# Design review: a minibinder for Flagellar associated protein

The binder covers a mostly helical surface of a eukaryotic Flagellar associated protein, where valine, methionine and isoleucine side chains lie among charged and polar ones. The target sequence shown may be a single domain of the protein.

Target: MVLLHMKRSELDQFLFETTVASTVDETTRQMAEVHNLRHRIERLKAEGEELAKHGPAKRPDQQGIDRYQEAPVEKGPNYAEDPTGRRTGNACDPEVAKVLVKTLEEAVAVAHKDQVAKKMPLTIKALQEAVDNVRGAVMICYPMGLPEWDPVRLGLEGSEDLAGTSYAADELPADVATLWFAGKQMAPEKKLSDYLGRHEKTKAVVKLQKKGQGAPSREPVVDQETQKAMMAFYYKKQEEQKALAEDEDDAYTNSSWANPKSLKSHFAGVQSVRLPK

The starting design has 72 residues and meets this surface with two helices.

Starting binder: SREELRELERKQRLKVLYLGRKLWENQRAKAEVERSGGDSRELRRIERRISSYSRAVRRALAIYRRIQRAQQ

In silico complex, binder last:
């Protein structure tokens, strides 16, 4: 099985395992799905934590502080007011909510870029199982079901409307996804073997991007603190990429590049979440 | 032993999550039958499964909480 290291940035990477006999088109579609599932899980965690704290979302026309309601919602036994006014405050049993929070943490861990340092390929199956576990946890917290407008329900159903949000730029629809190797787009009708050779033990760094964005030649510009972390990471990565190019030696298969400092920034650009200081 | 209790907790949590997924699947199936103007017999069958899974979830959670308390 060939190992593809997808890297859009230092903060957005995963490993994908496939065969060199696969077409570029099939591989690109599968990797785009992995990419989109990773980001969907991040969104599920952000909203799922709010769901665990404050209960189901209010109807959109009733959201906000001091909004008129024709029939006020009775406060449940675990009421916890949402200061943003987005959610009803009727949270589930706190002991049950811990299952949801734990499940969200495990789902993010499955999708996390740390899997690259652990040499763990992501699969659509593993990411879908993580989503299914979140679905199960939500149902045990709110067995009556979530209202159709709830962001967690929309995320679990795959029916989110991301237009106008900071997340829209991160989505990579399969029909516009392209796969790049060595600065050149791989032609969709070709096989991976046409670019990577016939050996199934090949390891390659690739990039996913949308059609029409041009060749991926630069890392994003980042602040000074992140730039310093990137410089340390690039030095270490150059030594490990040299080892990766030398076949299956211990340098790539070890977690020697697992650096907690570079991982702390991983989701800042993806989820539009500012890291607290 | 504490190791045995942790393993029981993990297994029980996975069972709770599985039952939750089954509950979700049946609620989704109910919504689909309702949307299609569907067969009242199929709807009643789905509702019976929802009731059964709801009870199973409650029982599984009660066991999970006992395992958690045993570790305190």
């Amino acid at each position: 099985m060939v190992l593809l290291h997808m890297k859009r940035s230092e903060l957005d990477q995963f490993l994908f395992e496939t065969t060199v006999a696969s077409t570029v088109d099939e591989t690109t579609r599968q990797m785009a799905e992995v990419h989109n599932l990773r980001h969907r899980i991040e969104r599920l965690k952000a909203e799922g934590e709010e769901l665990a704290k404050h209960g189901p979302a209010k109807r959109p026309d009733q959201q906000g502080i001091d909004r008129y309601q024709e029939a006020p919602v009775e406060k449940g036994p675990n009421y916890a007011e949402d200061p943003t006014g987005r959610r009803t405050g009727n949270a589930c049993d706190p002991e049950v909510a811990k299952v949801l929070v734990k499940t969200l943490e495990e789902a993010v861990a499955v999708a996390h870029k740390d899997q690259v340092a652990k040499k763990m390929p992501l699969t659509i199956k593993a990411l879908q199982e993580a989503v299914d576990n979140v679905r199960g946890a939500v149902m045990i917290c709110y067995p009556m079901g979530l209202p159709e407008w709830d962001p967690v329900r929309l995320g679990l159903e795959g029916s989110e409307d991301l237009a106008g949000t900071s997340y829209a730029a991160d989505e990579l629809p399969a029909d516009v996804a392209t796969l790049w190797f060595a600065g050149k787009q791989m032609a969709p009708e070709k096989k991976l073997s046409d670019y990577l050779g016939r050996h199934e033990k090949t390891k390659a760094v690739v990039k996913l991007q949308k059609k029409g964005q041009g060749a991926p030649s630069r890392e994003p510009v980042v602040d000074q603190e992140t730039q310093k972390a990137m410089m340390a990471f690039y030095y270490k990565k150059q030594e490990e990429q040299k080892a990766l190019a030398e076949d299956e030696d211990d340098a790539y298969t070890n977690s020697s590049w697992a650096n907690p400092k570079s991982l702390k920034s991983h989701f800042a650009g993806v989820q539009s979440v500012r890291l607290p200081k | 032993s504490r190791e045995e209790l942790r393993e029981l907790e993990r297994k029980q949590r996975l069972k709770v999550l599985y039952l939750g997924r089954k509950l979700w699947e049946n609620q989704r199936a109910k919504a689909e039958v309702e949307r299609s103007g569907g067969d009242s017999r199929e709807l009643r069958r789905i509702e019976r499964r929802i009731s059964s899974y709801s009870r199973a979830v409650r029982r599984a959670l009660a066991i999970y909480r006992r395992i958690q308390r045993a570790q305190q």

None of these binders has been made or assayed, so all structures and effects on binding are predictions. Each mutant is built from the current lead, meaning the best design up to that point, and compared with it. All mutations are in the binder.

## Contacts around target V96, M139 and I140

Applied to the starting design, L61->I with R65->Y is predicted to strongly disfavor binding. On binder helix 2, L61 originally rests against target V96 and I140, while R65 forms a salt bridge with target D93. The mutant cannot be placed reliably on the target. Tyrosine gives up the charge pairing and isoleucine branches closer to the backbone than leucine, so either change could be responsible. Neither is kept.

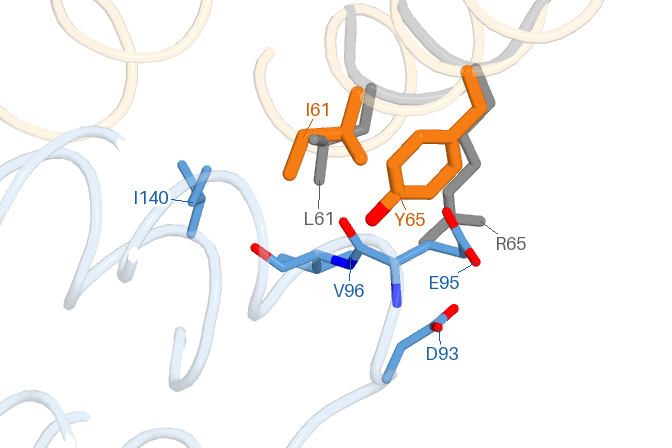
L61->I and R65->Y laid onto the starting pose, with old side chains in gray, new ones in orange, and target D93, E95, V96 and I140 in blue. The close-ups each come from a single predicted structure, whose polar contacts are dashed; the text follows the consensus of the predictions, so the two can differ.

If L23->M and V57->W were made, predicted binding would be severely compromised. Binder L23, on helix 1, lies against target M139, and binder V57, on helix 2, meets target I140. No dependable bound arrangement emerges for the mutant. Tryptophan may be too bulky for the space valine occupies, although its effect cannot be separated from that of the methionine. The starting design remains the lead.

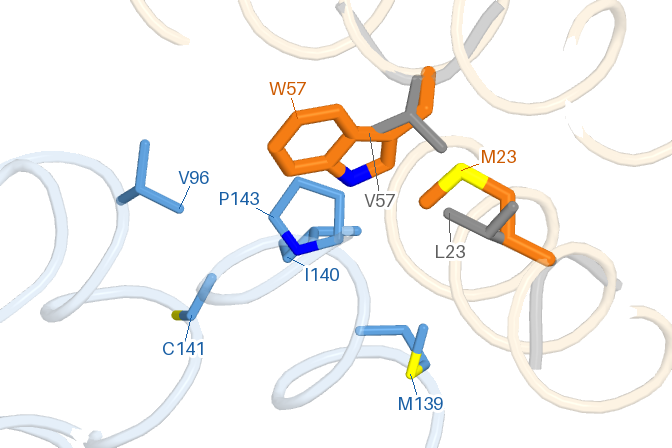
L23->M and V57->W laid onto the starting pose, beside target V96, M139, I140, C141 and P143.

## The end of helix 2

With Q71->L, interaction with the target is expected to be favored. Neither the glutamine nor the leucine holds a steady target contact, yet the modelled binder adopts a different pose. Leucine generally suits helices, but the contacts do not explain this gain. The mutant becomes the current lead.

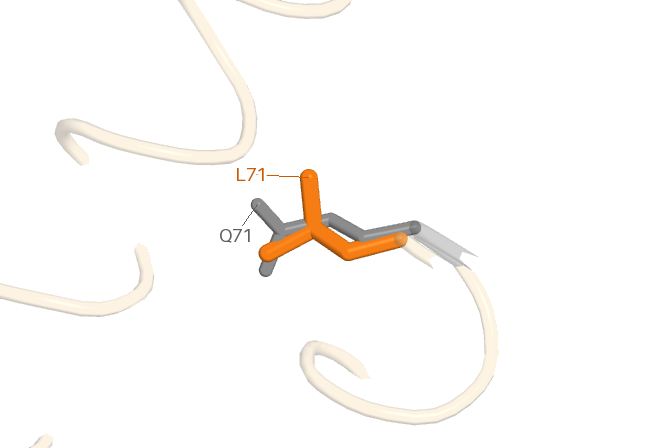
Q71->L with the old binder laid onto the new pose and no target residue near enough to draw.

## Helix 1 near target V99 to E106, and outlying contacts

Applied to the current lead, R13->F with L14->M favors predicted binding. Binder R13 lies against target K102 and pairs with target E106, whereas the phenylalanine spreads across target V99, K102 and T103. Binder position 14 goes from no stable contact to grazing target N133. As the pose shifts, binder R10 takes over the salt bridge to target E106, and binder R28 loses one to target E157.

The ring plausibly suits the nonpolar surface formed by a valine, a threonine methyl group and the carbon chain of a lysine, though this comparison cannot divide the credit between the mutations. Both are carried forward with Q71->L.

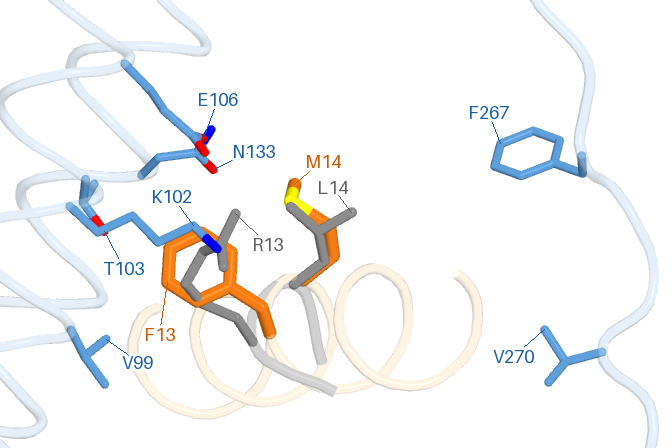
R13->F and L14->M with target V99, K102, T103, E106, N133, F267 and V270.

If L8->F were made, modelled binding would probably be about the same. Binder L8, early in helix 1, contacts target V270. The phenylalanine meets target V273 instead, in a shifted pose that also brings binder R65 against target E95. Trading one peripheral hydrophobic contact for another seems to offer little, and L8 stays.

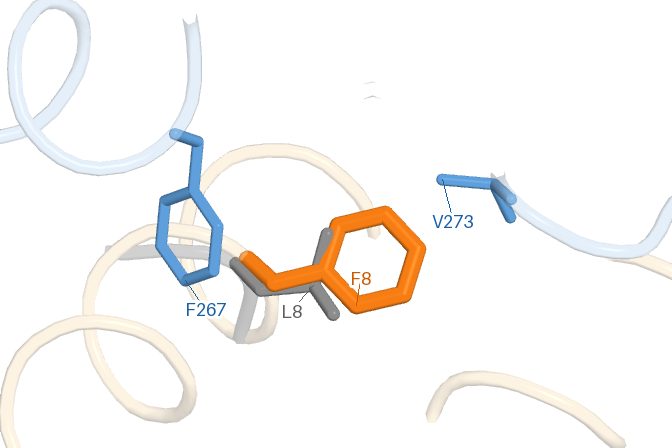
L8->F near target F267 and V273, with the old binder laid onto the new pose.

With F13->Y and R21->M, the interaction is expected to be essentially unaffected. The tyrosine keeps contact with target V99 and K102, reaches E106 and hydrogen-bonds to T103. Further along helix 1, the methionine retains the arginine's contact with target D132 and adds target R135. Either aromatic ring appears acceptable at binder position 13, unless the two mutations offset each other. The lead is unchanged.

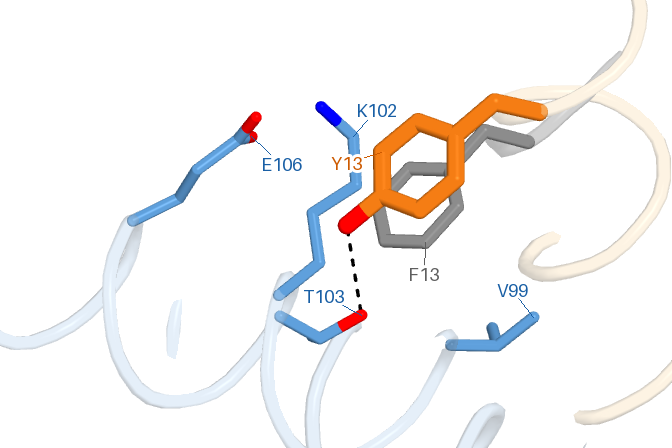
F13->Y among target V99, K102, T103 and E106.

Introduced into the current lead, F13->I with R69->W is predicted to disfavor binding heavily. Of the three target residues under the phenylalanine, isoleucine reaches only V99. On helix 2, binder R69 just brushes target K277, and the tryptophan finds no lasting partner. The pose shifts, bringing binder R65 against target E95 and breaking the salt bridge between binder R10 and target E106. A shorter, branched side chain may cover the patch poorly, but R69->W could also contribute. Both mutations are dropped.

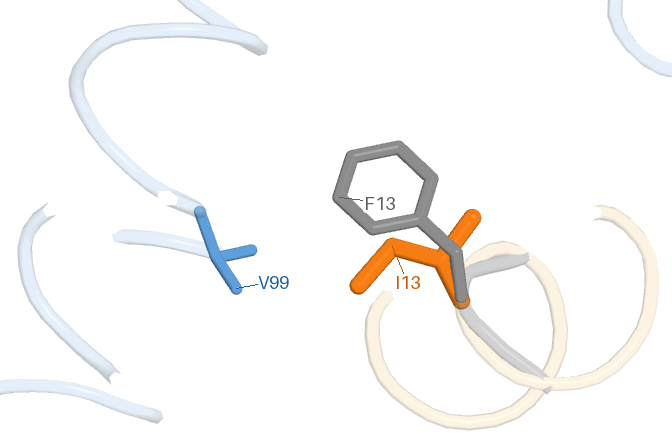
F13->I beside target V99, with the old binder laid onto the new pose.

## Helix 1 opposite target R135 to I140

If G20->L were made, computed binding would be badly compromised. Binder G20 makes only glancing contact with target G136, M139 and I140, and with leucine there the binder has no trustworthy placement. Sparse contacts need not mean an empty pocket. Here a glycine faces a glycine, which probably lets the helices approach too closely to admit a large side chain. G20 is retained.

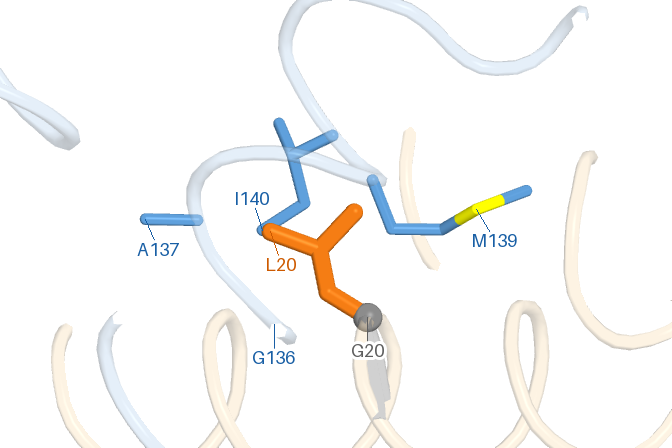
G20->L laid onto the lead's pose, with target G136, A137, M139 and I140.

With G20->W, interaction with the target is predicted to be strongly disfavored. The glycine's light contacts again give way to a complex with no reliable arrangement. Leucine and tryptophan differ greatly in shape and each is tested alone, which supports the inference that bulk is the problem. The lead stands.

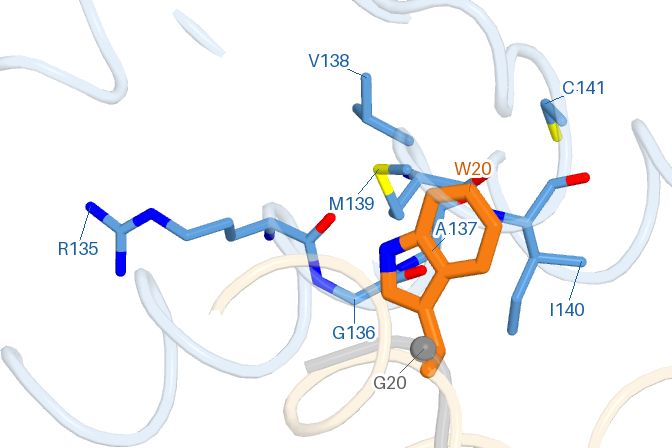
G20->W laid onto the lead's pose, with target residues R135 through C141.

Applied to the current lead, K11->Y with W24->L sharply disfavors modelled binding. Binder W24 lies across target R135 and M139, while leucine there holds no steady contact. Binder K11 has no regular partner, but in the mutant's different pose the tyrosine hydrogen-bonds to target E47 and R87 and presses against target E47, Q63, R86 and P151. These new contacts lie outside the original site. Losing the broad tryptophan ring may remove an anchor, or the tyrosine may draw the binder elsewhere. Neither mutation is adopted.

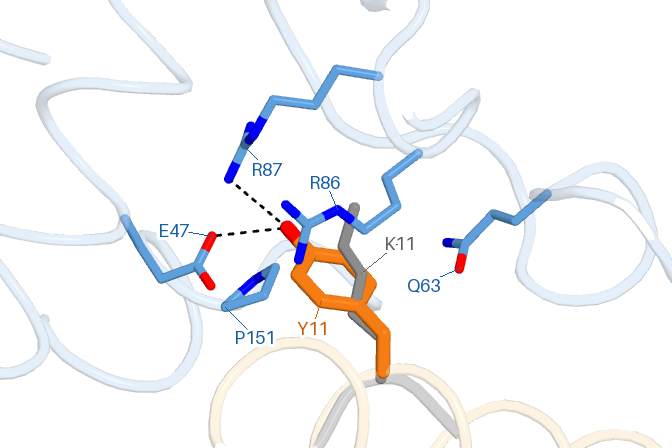
K11->Y with target E47, Q63, R86, R87 and P151, the old binder laid onto the new pose.

## The surface around target K102 and E106

If R10->K and F13->T were made, binding would be expected to suffer greatly. In the lead, binder R10 pairs with target E106 while sitting near the like charge of target K102, and binder F13 covers target V99, K102 and T103. The mutant yields no convincing pose. Lysine preserves the charge with less reach, and threonine offers far less nonpolar surface than a ring, so both could matter. The pair is set aside.

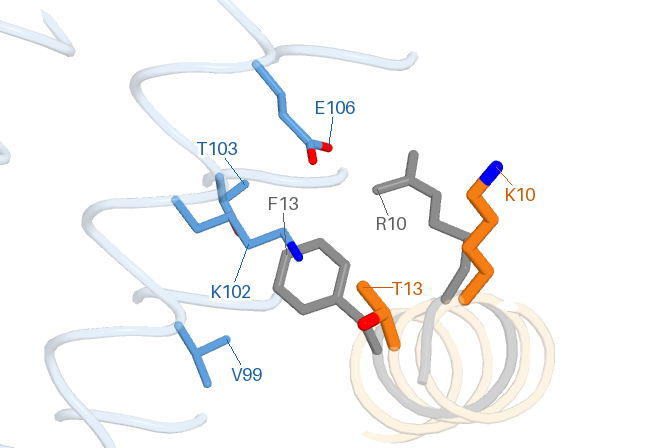
R10->K and F13->T laid onto the lead's pose, with target V99, K102, T103 and E106.

With F13->Q alone, the interaction is predicted to be disfavored. Glutamine stays against target K102 and hydrogen-bonds to target E106, but loses target V99 and T103. Binder R28 also regains its salt bridge to target E157. This mutant isolates position 13 and suggests that the added polar contacts do not repay the lost ring packing. F13 stays in the lead.

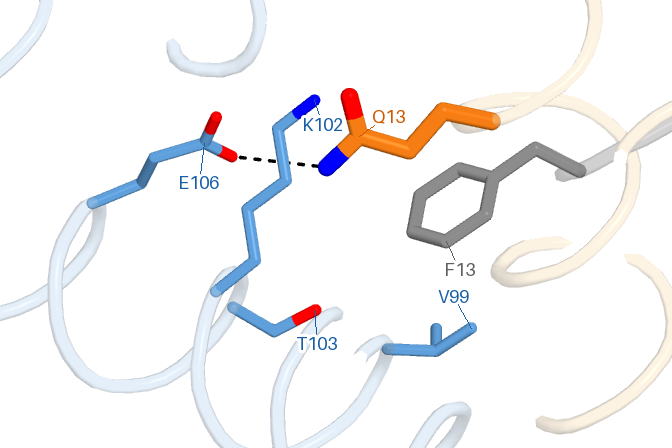
F13->Q with target V99, K102, T103 and E106.

## Helix 2 and the target's C-terminal residues

Applied to the current lead, R66->H is roughly neutral for predicted binding. Binder R66 leans on target L275 and hydrogen-bonds to the backbone of target P276, whereas histidine maintains no target contact. These outlying interactions therefore seem to contribute little. The mutation is not taken forward.

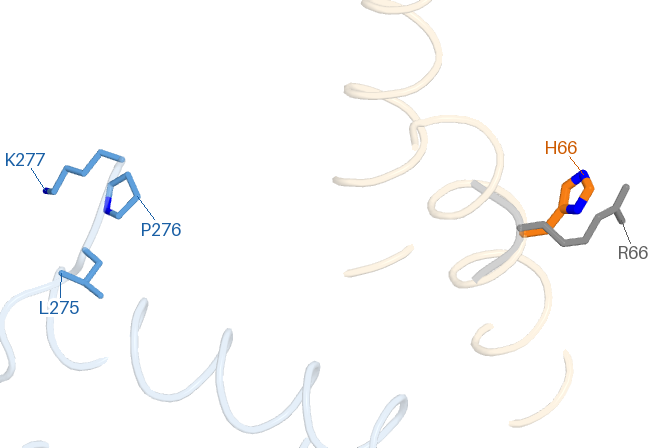
R66->H near target L275, P276 and K277.

## Packing along target N133 to P143

If L17->A and L23->P were made, modelled binding would be seriously compromised. Binder L17 nestles among target T103, N133 and A137, and binder L23 contacts target M139. The mutant's position on the target is too uncertain to assign contacts. Alanine removes most of a packing side chain, while proline lacks the backbone hydrogen-bond donor needed in mid-helix. Either could explain the loss, and both leucines are kept.

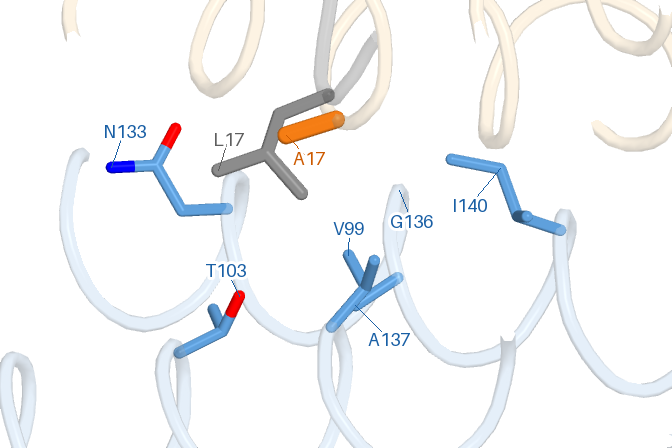
L17->A laid onto the lead's pose, with target V99, T103, N133, G136, A137 and I140.

With V16->I and S54->L, interaction with the target is expected to be favored. On helix 1, isoleucine keeps the valine's contact with target I140 and brings one more carbon. On helix 2, binder S54 has no steady contact, while leucine lightly touches target P143. Snugger nonpolar packing or leucine's greater helix propensity may help, but the small contact changes do not settle the cause or which mutation matters. This mutant becomes the lead.

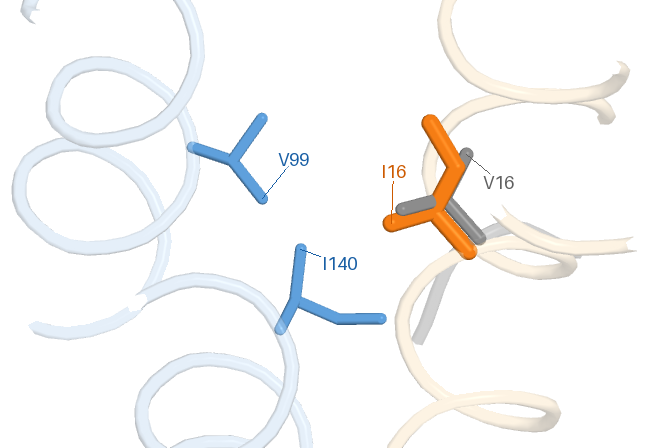
V16->I near target V99 and I140, with the old binder laid onto the new pose.

## The interface as a whole

The best design overall carries R13->F, L14->M, V16->I, S54->L and Q71->L. Its predicted binding is far better than that of the starting design, and its interface is modelled with confidence.

Final binder: SREELRELERKQFMKILYLGRKLWENQRAKAEVERSGGDSRELRRIERRISSYLRAVRRALAIYRRIQRALQ

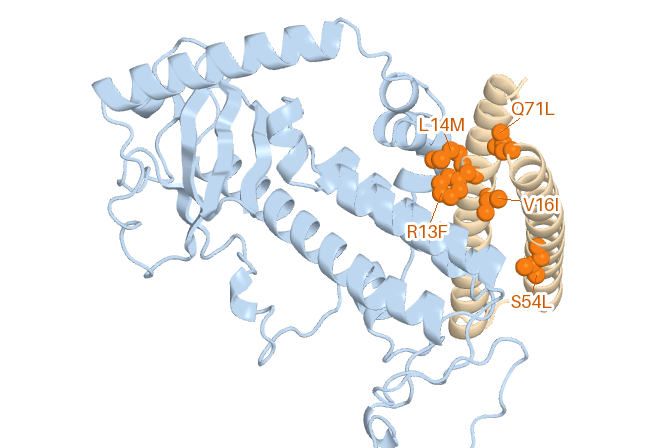
The whole final complex, with the target in pale blue, the binder in pale orange and side chains that differ from the start as orange spheres.

The predictions favor a largely nonpolar interface carried by binder helix 1. Position 13 does best with an aromatic ring over target V99, K102 and T103. Aliphatic side chains at binder positions 16 and 57 meet target I140, binder L17 fits against target T103, N133 and A137, and binder L23 and W24 share target M139, with the tryptophan also covering target R135. Most of these positions are changed only in pairs, so their individual needs are less certain.

Around this core, the favored design pairs binder R10 with target E106, rests binder R21 on target D132, and hydrogen-bonds binder Q27 to the backbone of target P143. Its leucines at 54 and 71 arrive with predicted gains despite little or no direct contact.

The predictions argue most clearly against bulk at binder position 20, where glycine is preferred, and against trading the ring at 13 for glutamine. On the weaker evidence of paired mutations, they also discourage small or branched residues at 13, shrinking L17 or W24, proline within helix 1, tryptophan at 57, and combining L61->I with R65->Y.